The target was an antitoxin VbhA domain-containing protein from Cyanobacteriota, or possibly one domain of it. The binder, an antibody Fv, was modelled against a site spanning the target's helices and its C-terminal strand, which ends in a tryptophan. All structures and binding outcomes here are predictions, with no experimental measurements behind them.

Target sequence: MKISRPNAKNPTAEEIRELEKLKATIERATADGKVTRQELETIKALEWADGKISVQELELYRTLILEKIEKGELEYEW

Starting design: VH: QVQLQESGPGLVKPSQTLSLTCSFSGFSLSTSSVAVGWIRQPSGKGLEWLAHISRKDKTFYNPSLKSRLTISKDTSKNQVSLKITSVTAADTAVYFCARLRSPDDGLDSWGQGTLVTVSS VL: DIQMTQSTSSLSASVGDRVTITCRASQSIFMNLNWYQQKPGKAVKLLIYWASILASGVPSRFSGSGSGTDYTLTISSLQQEDFATYFCQQTSSNSYTFGQGTKLEIK

Computed backbone of the complex, before any changes:
Amino acid sequence: MKISRPNAKNPTAEEIRELEKLKATIERATADGKVTRQELETIKALEWADGKISVQELELYRTLILEKIEKGELEYEW
Amino acid sequence: QVQLQESGPGLVKPSQTLSLTCSFSGFSLSTSSVAVGWIRQPSGKGLEWLAHISRKDKTFYNPSLKSRLTISKDTSKNQVSLKITSVTAADTAVYFCARLRSPDDGLDSWGQGTLVTVSS
Amino acid sequence: DIQMTQSTSSLSASVGDRVTITCRASQSIFMNLNWYQQKPGKAVKLLIYWASILASGVPSRFSGSGSGTDYTLTISSLQQEDFATYFCQQTSSNSYTFGQGTKLEIK
């Protein structure tokens, strides 16, 4: 598994589309302030779809999922 | 402020059922999306996750031990209990309970542990 | 099942040293890696979750890094109170497997 490095400061058009798709998927899944195990597995599958994940994709997951759960702004539905 | 405390029998004979209780404060299973789980550590060995239970009564078990484990909760008492059937000397360990907010957040608050010895 | 290996079972160092503790997964765990500190007579303490996020109240001398199968916990300037056993844990699978631990001994 690879994490993209500083060359990703100028992401390709495909990388931008992947980021937008990931962000939209996260926003839909978390819209009601809750996220399920199934929704998290879908998000993780999208992040790792081709065996690669960019630093930008990691930051989206960290800020939109992990941080919000830590702060109580998002609830994980077991 | 978050505190968890284990209680157990100390000594259990082989083939009997081991019962453990976790009492906690500073959070509730009725008003948050957390889970409470059990981890054990045999003397001089590593940590082994056993089970956890969420506020919606979803239960999760270590697959290698699932047939012998039962986890339950009493939300009004802020307690979570674990039963392990048919114990052997291999079940001798310190037993911990701990809080978990999601699979990705880690066990963020632990009890001090309680020693259970299985001996005739 | 995902096996977690901490290749060093015991490590000695002096106060002020930079210490690294390693953890290897048998397959990629995608940053689903936690670090815990265990001291005799005390509750186990979460140090790092999701490979690199410092848990609340943990001193900044602790840090985590890594990806895929290889992860490290670093203590930038070892203190007397850091004598403990350190465990990694994966949460990528439903088994939530721990490494066997690395005991850090301080001279």

The prefixes H: and L: mark the antibody's heavy and light chains, and target residues have no prefix. Numbering runs sequentially along each chain.

At the start, the heavy chain's binding loops (CDRs) surrounded the terminal Trp78, while H:Asp104 formed a salt bridge with Lys44. The light chain lay against helical residues including Trp48, Leu58 and Leu66. Each trial altered the working design, meaning the best so far, and was compared with it.

## Trial 1: L:Ala55

Changing L:Ala55 to Arg in CDR-L2 gave a comparable predicted binder. Neither the small methyl group nor the long, positive side chain held a steady contact with the target, so the added charge apparently found no partner. The starting sequence remained the working design.

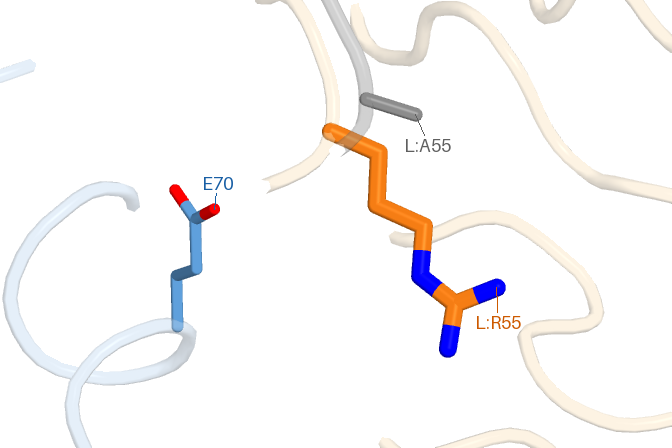
L:Ala55 to Arg is shown with Glu70, with the old side chain in gray, the new one in orange and the target in blue. Dashes in these pictures mark polar contacts in a single prediction; only those that persist from model to model count as bonds in the text.

## Trial 2: L:Met31

The substitution of L:Met31 to Phe in CDR-L1 made neither a better nor a poorer predicted binder. Methionine only grazed Leu58, whereas the aromatic ring settled against Trp48, Ile53 and Leu58. The broader hydrophobic contact brought no evident benefit, and methionine stayed.

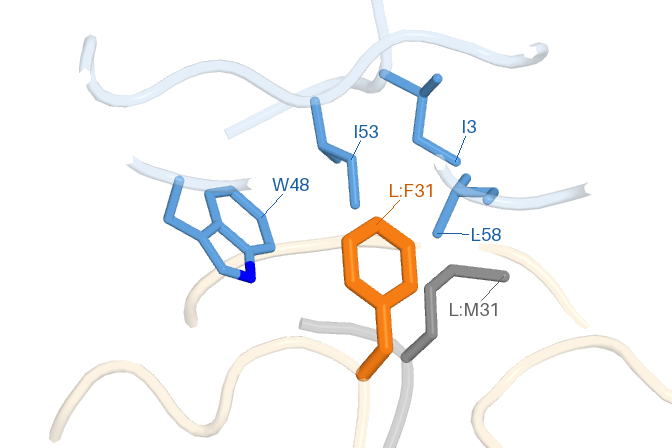
L:Met31 to Phe is shown with Ile3, Trp48, Ile53 and Leu58.

## Trial 3: H:Ser102

With H:Ser102 to Ile in CDR-H3, the variant was about as good a predicted binder as before. Both side chains rested on Tyr76, but the antibody shifted. Among other changes, H:Arg101 gained a salt bridge to Glu70 and H:Ala35 left Trp78. Gains and losses may have cancelled, and the substitution was not kept.

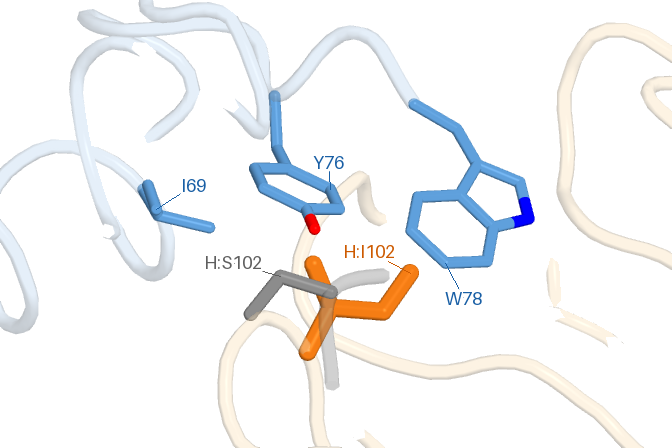
H:Ser102 to Ile appears with Ile69, Tyr76 and Trp78.

## Trial 4: L:Phe30 and L:Tyr49

Pairing L:Phe30 to Tyr in CDR-L1 with L:Tyr49 to Phe in the framework yielded a similar predicted binder. The ring at L:30 kept Trp48 but lost Met1. Removing the hydroxyl at L:49 traded a hydrogen bond to Glu70 for nonpolar contact with Leu66. Neither substitution was carried forward.

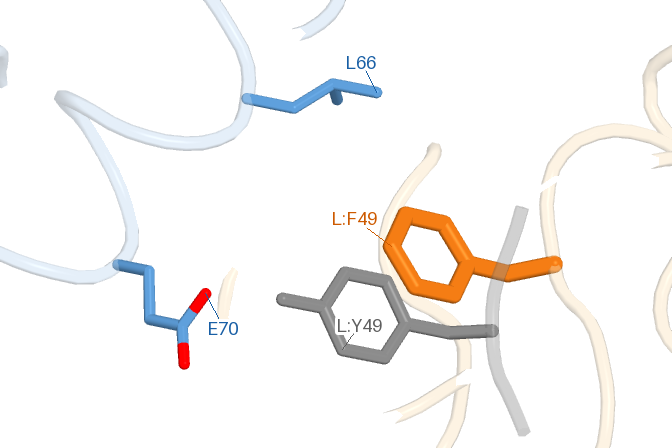
L:Tyr49 to Phe is drawn with Leu66 and Glu70.

## Trial 5: H:Val34

H:Val34 to Ile, in CDR-H1, left the antibody much the same as a predicted binder. Valine had only brushed Trp78, and the larger isoleucine made no lasting target contact. Elsewhere, H:Ser33 came against Tyr76 and L:Tyr49 lost its hydrogen bond to Glu70. Valine was retained.

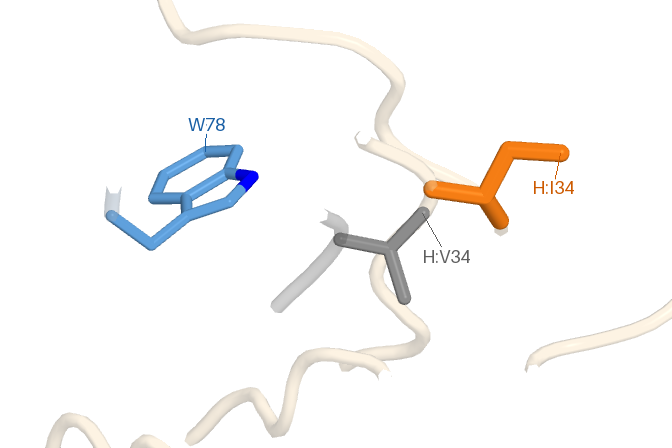
H:Val34 to Ile is shown with Trp78.

## Trial 6: H:Ser33 and H:Ser102

Together, H:Ser33 to Trp in CDR-H1 and H:Ser102 to Phe in CDR-H3 produced a better predicted binder, which became the working design.

H:Ser33 had touched Glu75 and hydrogen-bonded to the backbone of Tyr76. Tryptophan gave up that bond but spread along Glu75, Tyr76 and Glu77, preserving the hydrogen bond from its own backbone to Trp78. At H:102, phenylalanine reached beyond Tyr76 into a hydrophobic patch of Leu40, Tyr61, Ile65, Leu66 and Ile69. Either ring could have helped by burying more surface, and this trial did not separate them.

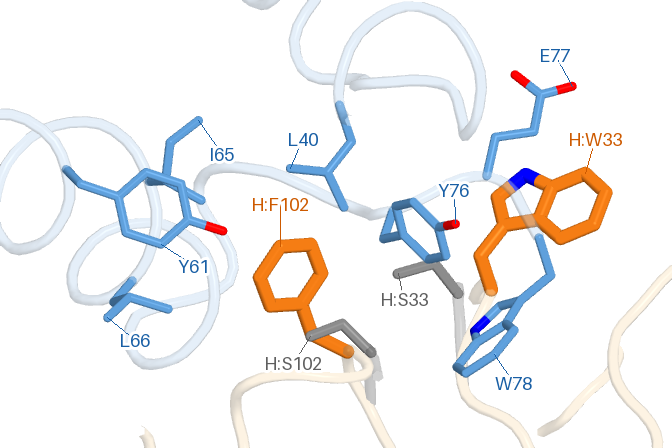
H:Ser33 to Trp and H:Ser102 to Phe appear with Leu40, Tyr61, Ile65, Leu66 and Tyr76 through Trp78.

## Trial 7: H:Trp33 and H:Arg101

Combining H:Trp33 to Met with H:Arg101 to Asn in CDR-H3 made a far poorer predicted binder, and both were dropped. The tryptophan had covered the terminal strand, while the arginine had leaned on Glu70 and hydrogen-bonded to its backbone. Flexible methionine and short asparagine may have been unable to fill those roles, but the variant could not be placed reliably, leaving its contacts unknown.

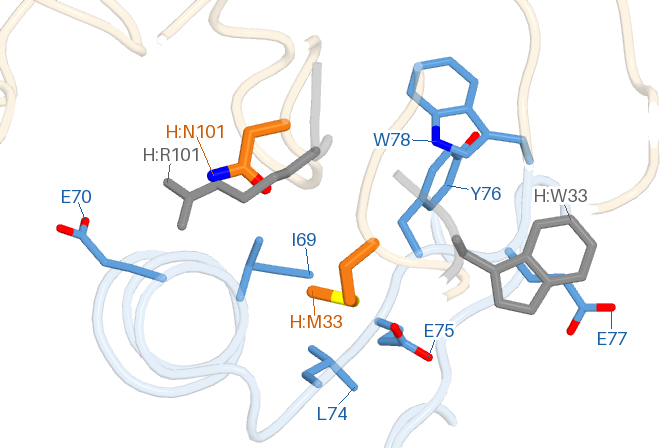
H:Trp33 to Met and H:Arg101 to Asn are laid onto the earlier pose, with Ile69, Glu70 and Leu74 through Trp78.

## Trial 8: H:Arg101 and H:Phe102

The variant carrying H:Arg101 to Met and H:Phe102 to Tyr was a much poorer predicted binder and was set aside. No trustworthy arrangement of the complex emerged. Methionine cannot reproduce arginine's hydrogen bond to the Glu70 backbone, and tyrosine's hydroxyl may have suited the hydrophobic patch badly. This trial and the previous one both removed H:Arg101, suggesting that it mattered, though neither isolated it.

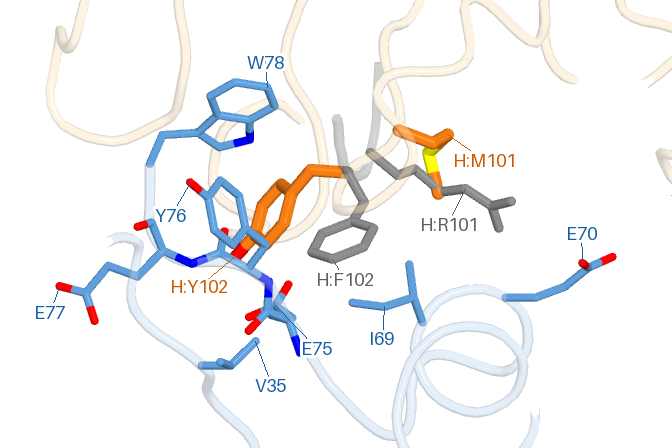
H:Arg101 to Met and H:Phe102 to Tyr are overlaid on the earlier pose, with target residues including Ile69, Glu70 and Tyr76.

## Trial 9: H:Phe102 and L:Trp50

Returning H:Phe102 to Ser while changing L:Trp50 to Phe in CDR-L2 gave a better predicted binder, and both entered the working design. Serine withdrew from the hydrophobic patch, keeping only Tyr76, and neighbouring H:Arg101 gained contact with Ile69. The smaller ring at L:50 met Leu58, Tyr61 and Leu66, just as tryptophan had. These contacts do not readily explain the improvement, but filling the patch from H:102 was apparently dispensable.

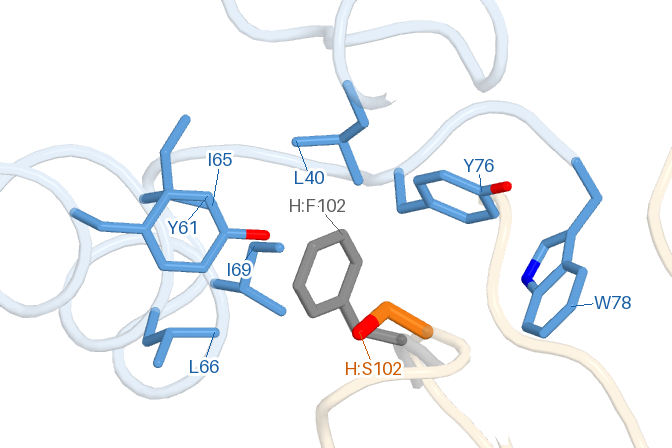
H:Phe102 to Ser is shown with Leu40, Tyr61, Ile65, Leu66, Ile69, Tyr76 and Trp78.

## Trial 10: H:Ser32 and H:Ser54

H:Ser32 to Arg in CDR-H1, alongside H:Ser54 to Gly in CDR-H2, resulted in a far poorer predicted binder. H:Ser32 had scarcely reached Glu75, while H:Ser54 had helped enclose Trp78. Glycine may have loosened that enclosure, or arginine may have been hard to accommodate, but the modelled complex was too uncertain to tell. Both serines stayed.

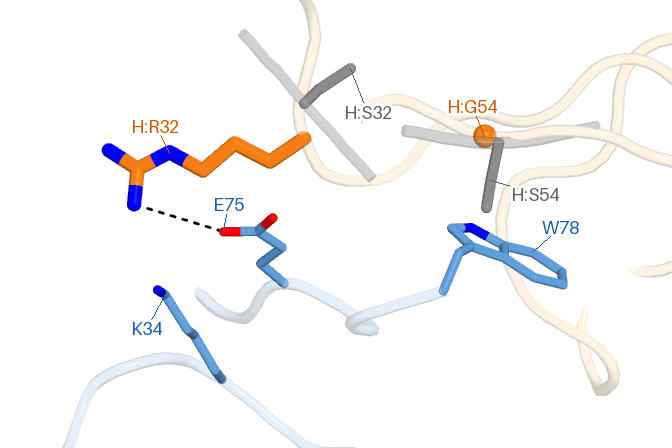
H:Ser32 to Arg and H:Ser54 to Gly are drawn with Lys34, Glu75 and Trp78.

## Trial 11: H:Trp33

On its own, H:Trp33 to Tyr made the antibody a poorer predicted binder. In the working design, tryptophan lay against Glu77 while its backbone hydrogen-bonded to Glu75 and Trp78. Tyrosine merely rested on Glu75, and H:Arg101 lost its bond to the Glu70 backbone. The larger indole ring probably held the loop in better register with the strand, and it was retained.

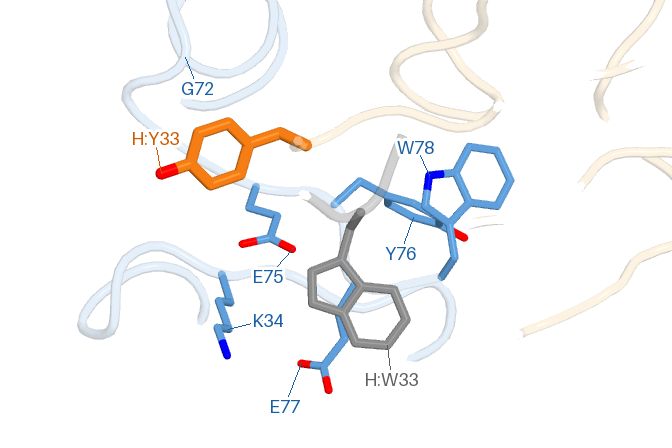
H:Trp33 to Tyr appears with Lys34, Gly72 and Glu75 through Trp78.

## Trial 12: H:Asp105

Changing H:Asp105 to Asn in CDR-H3 produced a far better predicted binder and a new working design. Aspartate had only skimmed Leu66 and Ile69. Asparagine hydrogen-bonded to the Leu66 backbone and nestled against Ile69. Elsewhere, H:Arg101 gained a bond to the Ile69 backbone, L:Met31 met Leu58 and L:Tyr49 met Leu66.

The two side chains are nearly the same size, but asparagine's amide can donate a hydrogen bond to a backbone carbonyl, which charged aspartate cannot. Removing a negative charge beside hydrophobic residues probably helped too.

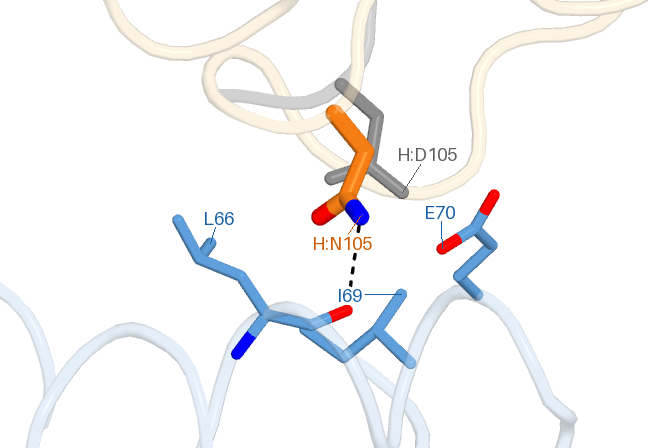
H:Asp105 to Asn is shown with Leu66, Ile69 and Glu70.

## Trial 13: H:Pro103

With H:Pro103 to Leu in CDR-H3, the design became a much poorer predicted binder. Proline had touched both Tyr76 and Trp78, whereas leucine kept only Trp78. The antibody shifted, breaking the backbone hydrogen bonds of H:Trp33 and the bond from H:Arg101 to Ile69. Proline's compact, rigid ring likely supported the surrounding fit, and it stayed.

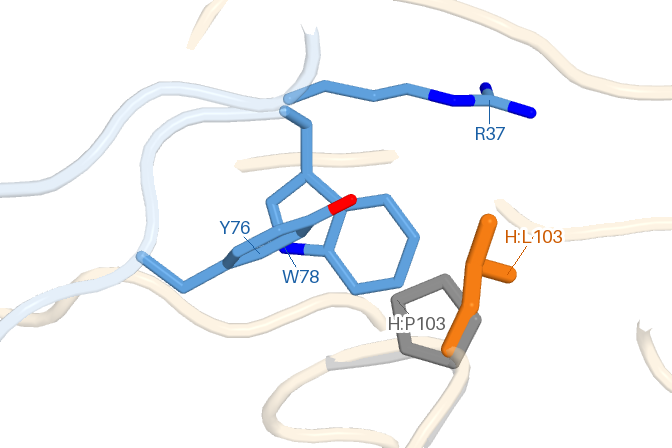
H:Pro103 to Leu is drawn with Arg37, Tyr76 and Trp78.

## Trial 14: H:Asn105 and L:Phe30

The pair H:Asn105 to Leu and L:Phe30 to Trp gave a poorer predicted binder and was not kept. Leucine touched Ile69 and Glu70 but could not hydrogen-bond to the Leu66 backbone, while either ring at L:30 sat against Trp48. Hydrogen bonds from L:Asn32 to Lys44 and from L:Ser56 to Glu70 also disappeared. Losing the amide is a plausible cause, although the bulkier light-chain ring may have contributed.

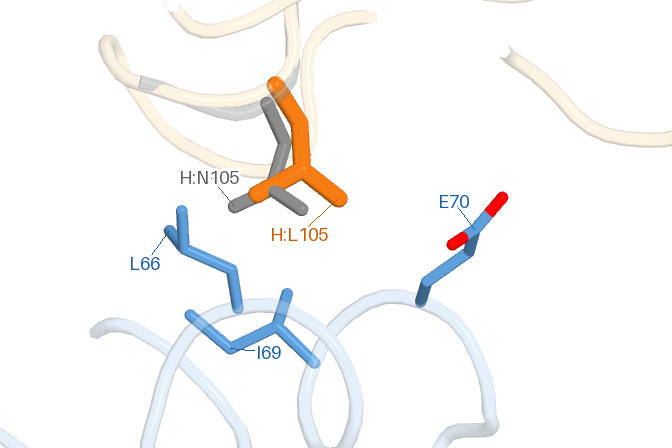
H:Asn105 to Leu appears with Leu66, Ile69 and Glu70.

## Trial 15: H:Ser32 and H:Phe60

H:Ser32 to Lys, with H:Phe60 to Tyr in CDR-H2, yielded a roughly equivalent predicted binder. Lysine turned a glancing contact with Glu75 into a salt bridge, and tyrosine preserved the aromatic contact with Trp78. However, H:Trp33 lost its backbone bond to Trp78, perhaps offsetting any gain. The working design was unchanged.

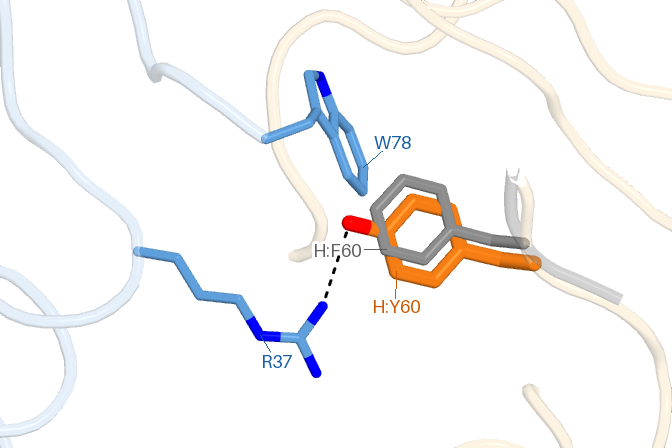
H:Phe60 to Tyr is shown with Arg37 and Trp78.

## Trial 16: H:Trp33 and L:Ile53

After H:Trp33 to Leu and, in CDR-L2, L:Ile53 to Leu, the antibody was a poorer predicted binder. H:Leu33 touched Gly72 and Glu75 but lacked tryptophan's backbone hydrogen bonds and its contacts with Glu77 and Trp78. L:Leu53 kept Arg62 and lost Leu66. New salt bridges from H:Arg55 to Glu75 and H:Lys56 to Glu77 apparently did not compensate, and the latter lysine also approached the like-charged Lys34. Either substitution could have contributed, and neither was kept.

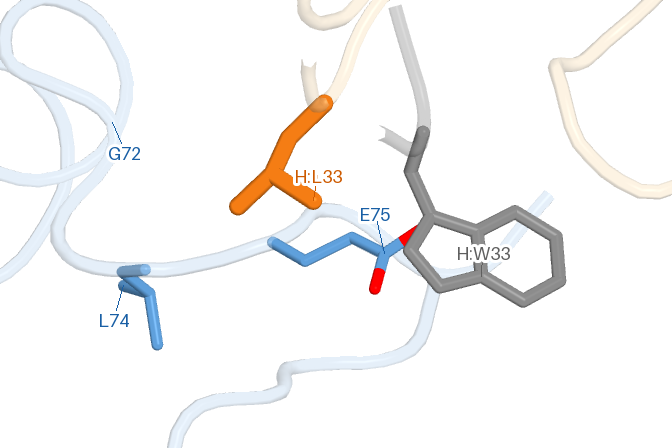
H:Trp33 to Leu is drawn with Gly72, Leu74 and Glu75, with the old binder laid onto the new pose.

## The resulting design

The overall best design came from trial 12 and was a far better predicted binder than the start. It carried H:Ser33 to Trp, H:Asp105 to Asn and L:Trp50 to Phe.

Final design: VH: QVQLQESGPGLVKPSQTLSLTCSFSGFSLSTSWVAVGWIRQPSGKGLEWLAHISRKDKTFYNPSLKSRLTISKDTSKNQVSLKITSVTAADTAVYFCARLRSPDNGLDSWGQGTLVTVSS VL: DIQMTQSTSSLSASVGDRVTITCRASQSIFMNLNWYQQKPGKAVKLLIYFASILASGVPSRFSGSGSGTDYTLTISSLQQEDFATYFCQQTSSNSYTFGQGTKLEIK

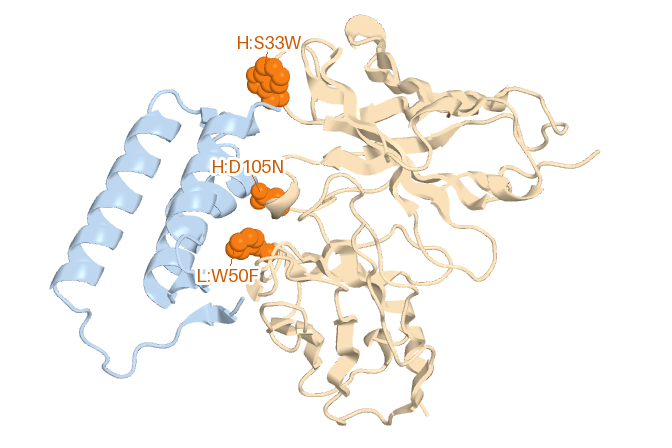
The whole final complex shows the target in pale blue and the binder in pale orange, with side chains that differ from the start as orange spheres.

## What this target wants from a binder

Along the terminal strand, the predictions favored tryptophan at H:33, combining a broad ring with backbone hydrogen bonds, and proline at H:103 against Tyr76 and Trp78. H:Ala35, H:His52, H:Ser54, H:Phe60 and H:Leu100 completed the enclosure of Trp78.

Against the helices, they favored hydrogen-bond donors that reached the target's backbone. Neutral asparagine at H:105 was the clearest case, with less direct support for arginine at H:101. H:Asp104 paired with Lys44 and Tyr61, and an aromatic ring at L:50 covered Leu58, Tyr61 and Leu66. Phenylalanine sufficed there, as did a small serine at H:102.

The predictions argued against smaller side chains at H:33, leucine at H:103 and a negative charge at H:105. Paired substitutions also suggested caution about removing H:Arg101 or H:Ser54. Extra hydrophobic contact or another salt bridge was no guarantee of improvement: the best predicted binder enclosed Trp78 while keeping its hydrogen bonds to both strand and helix.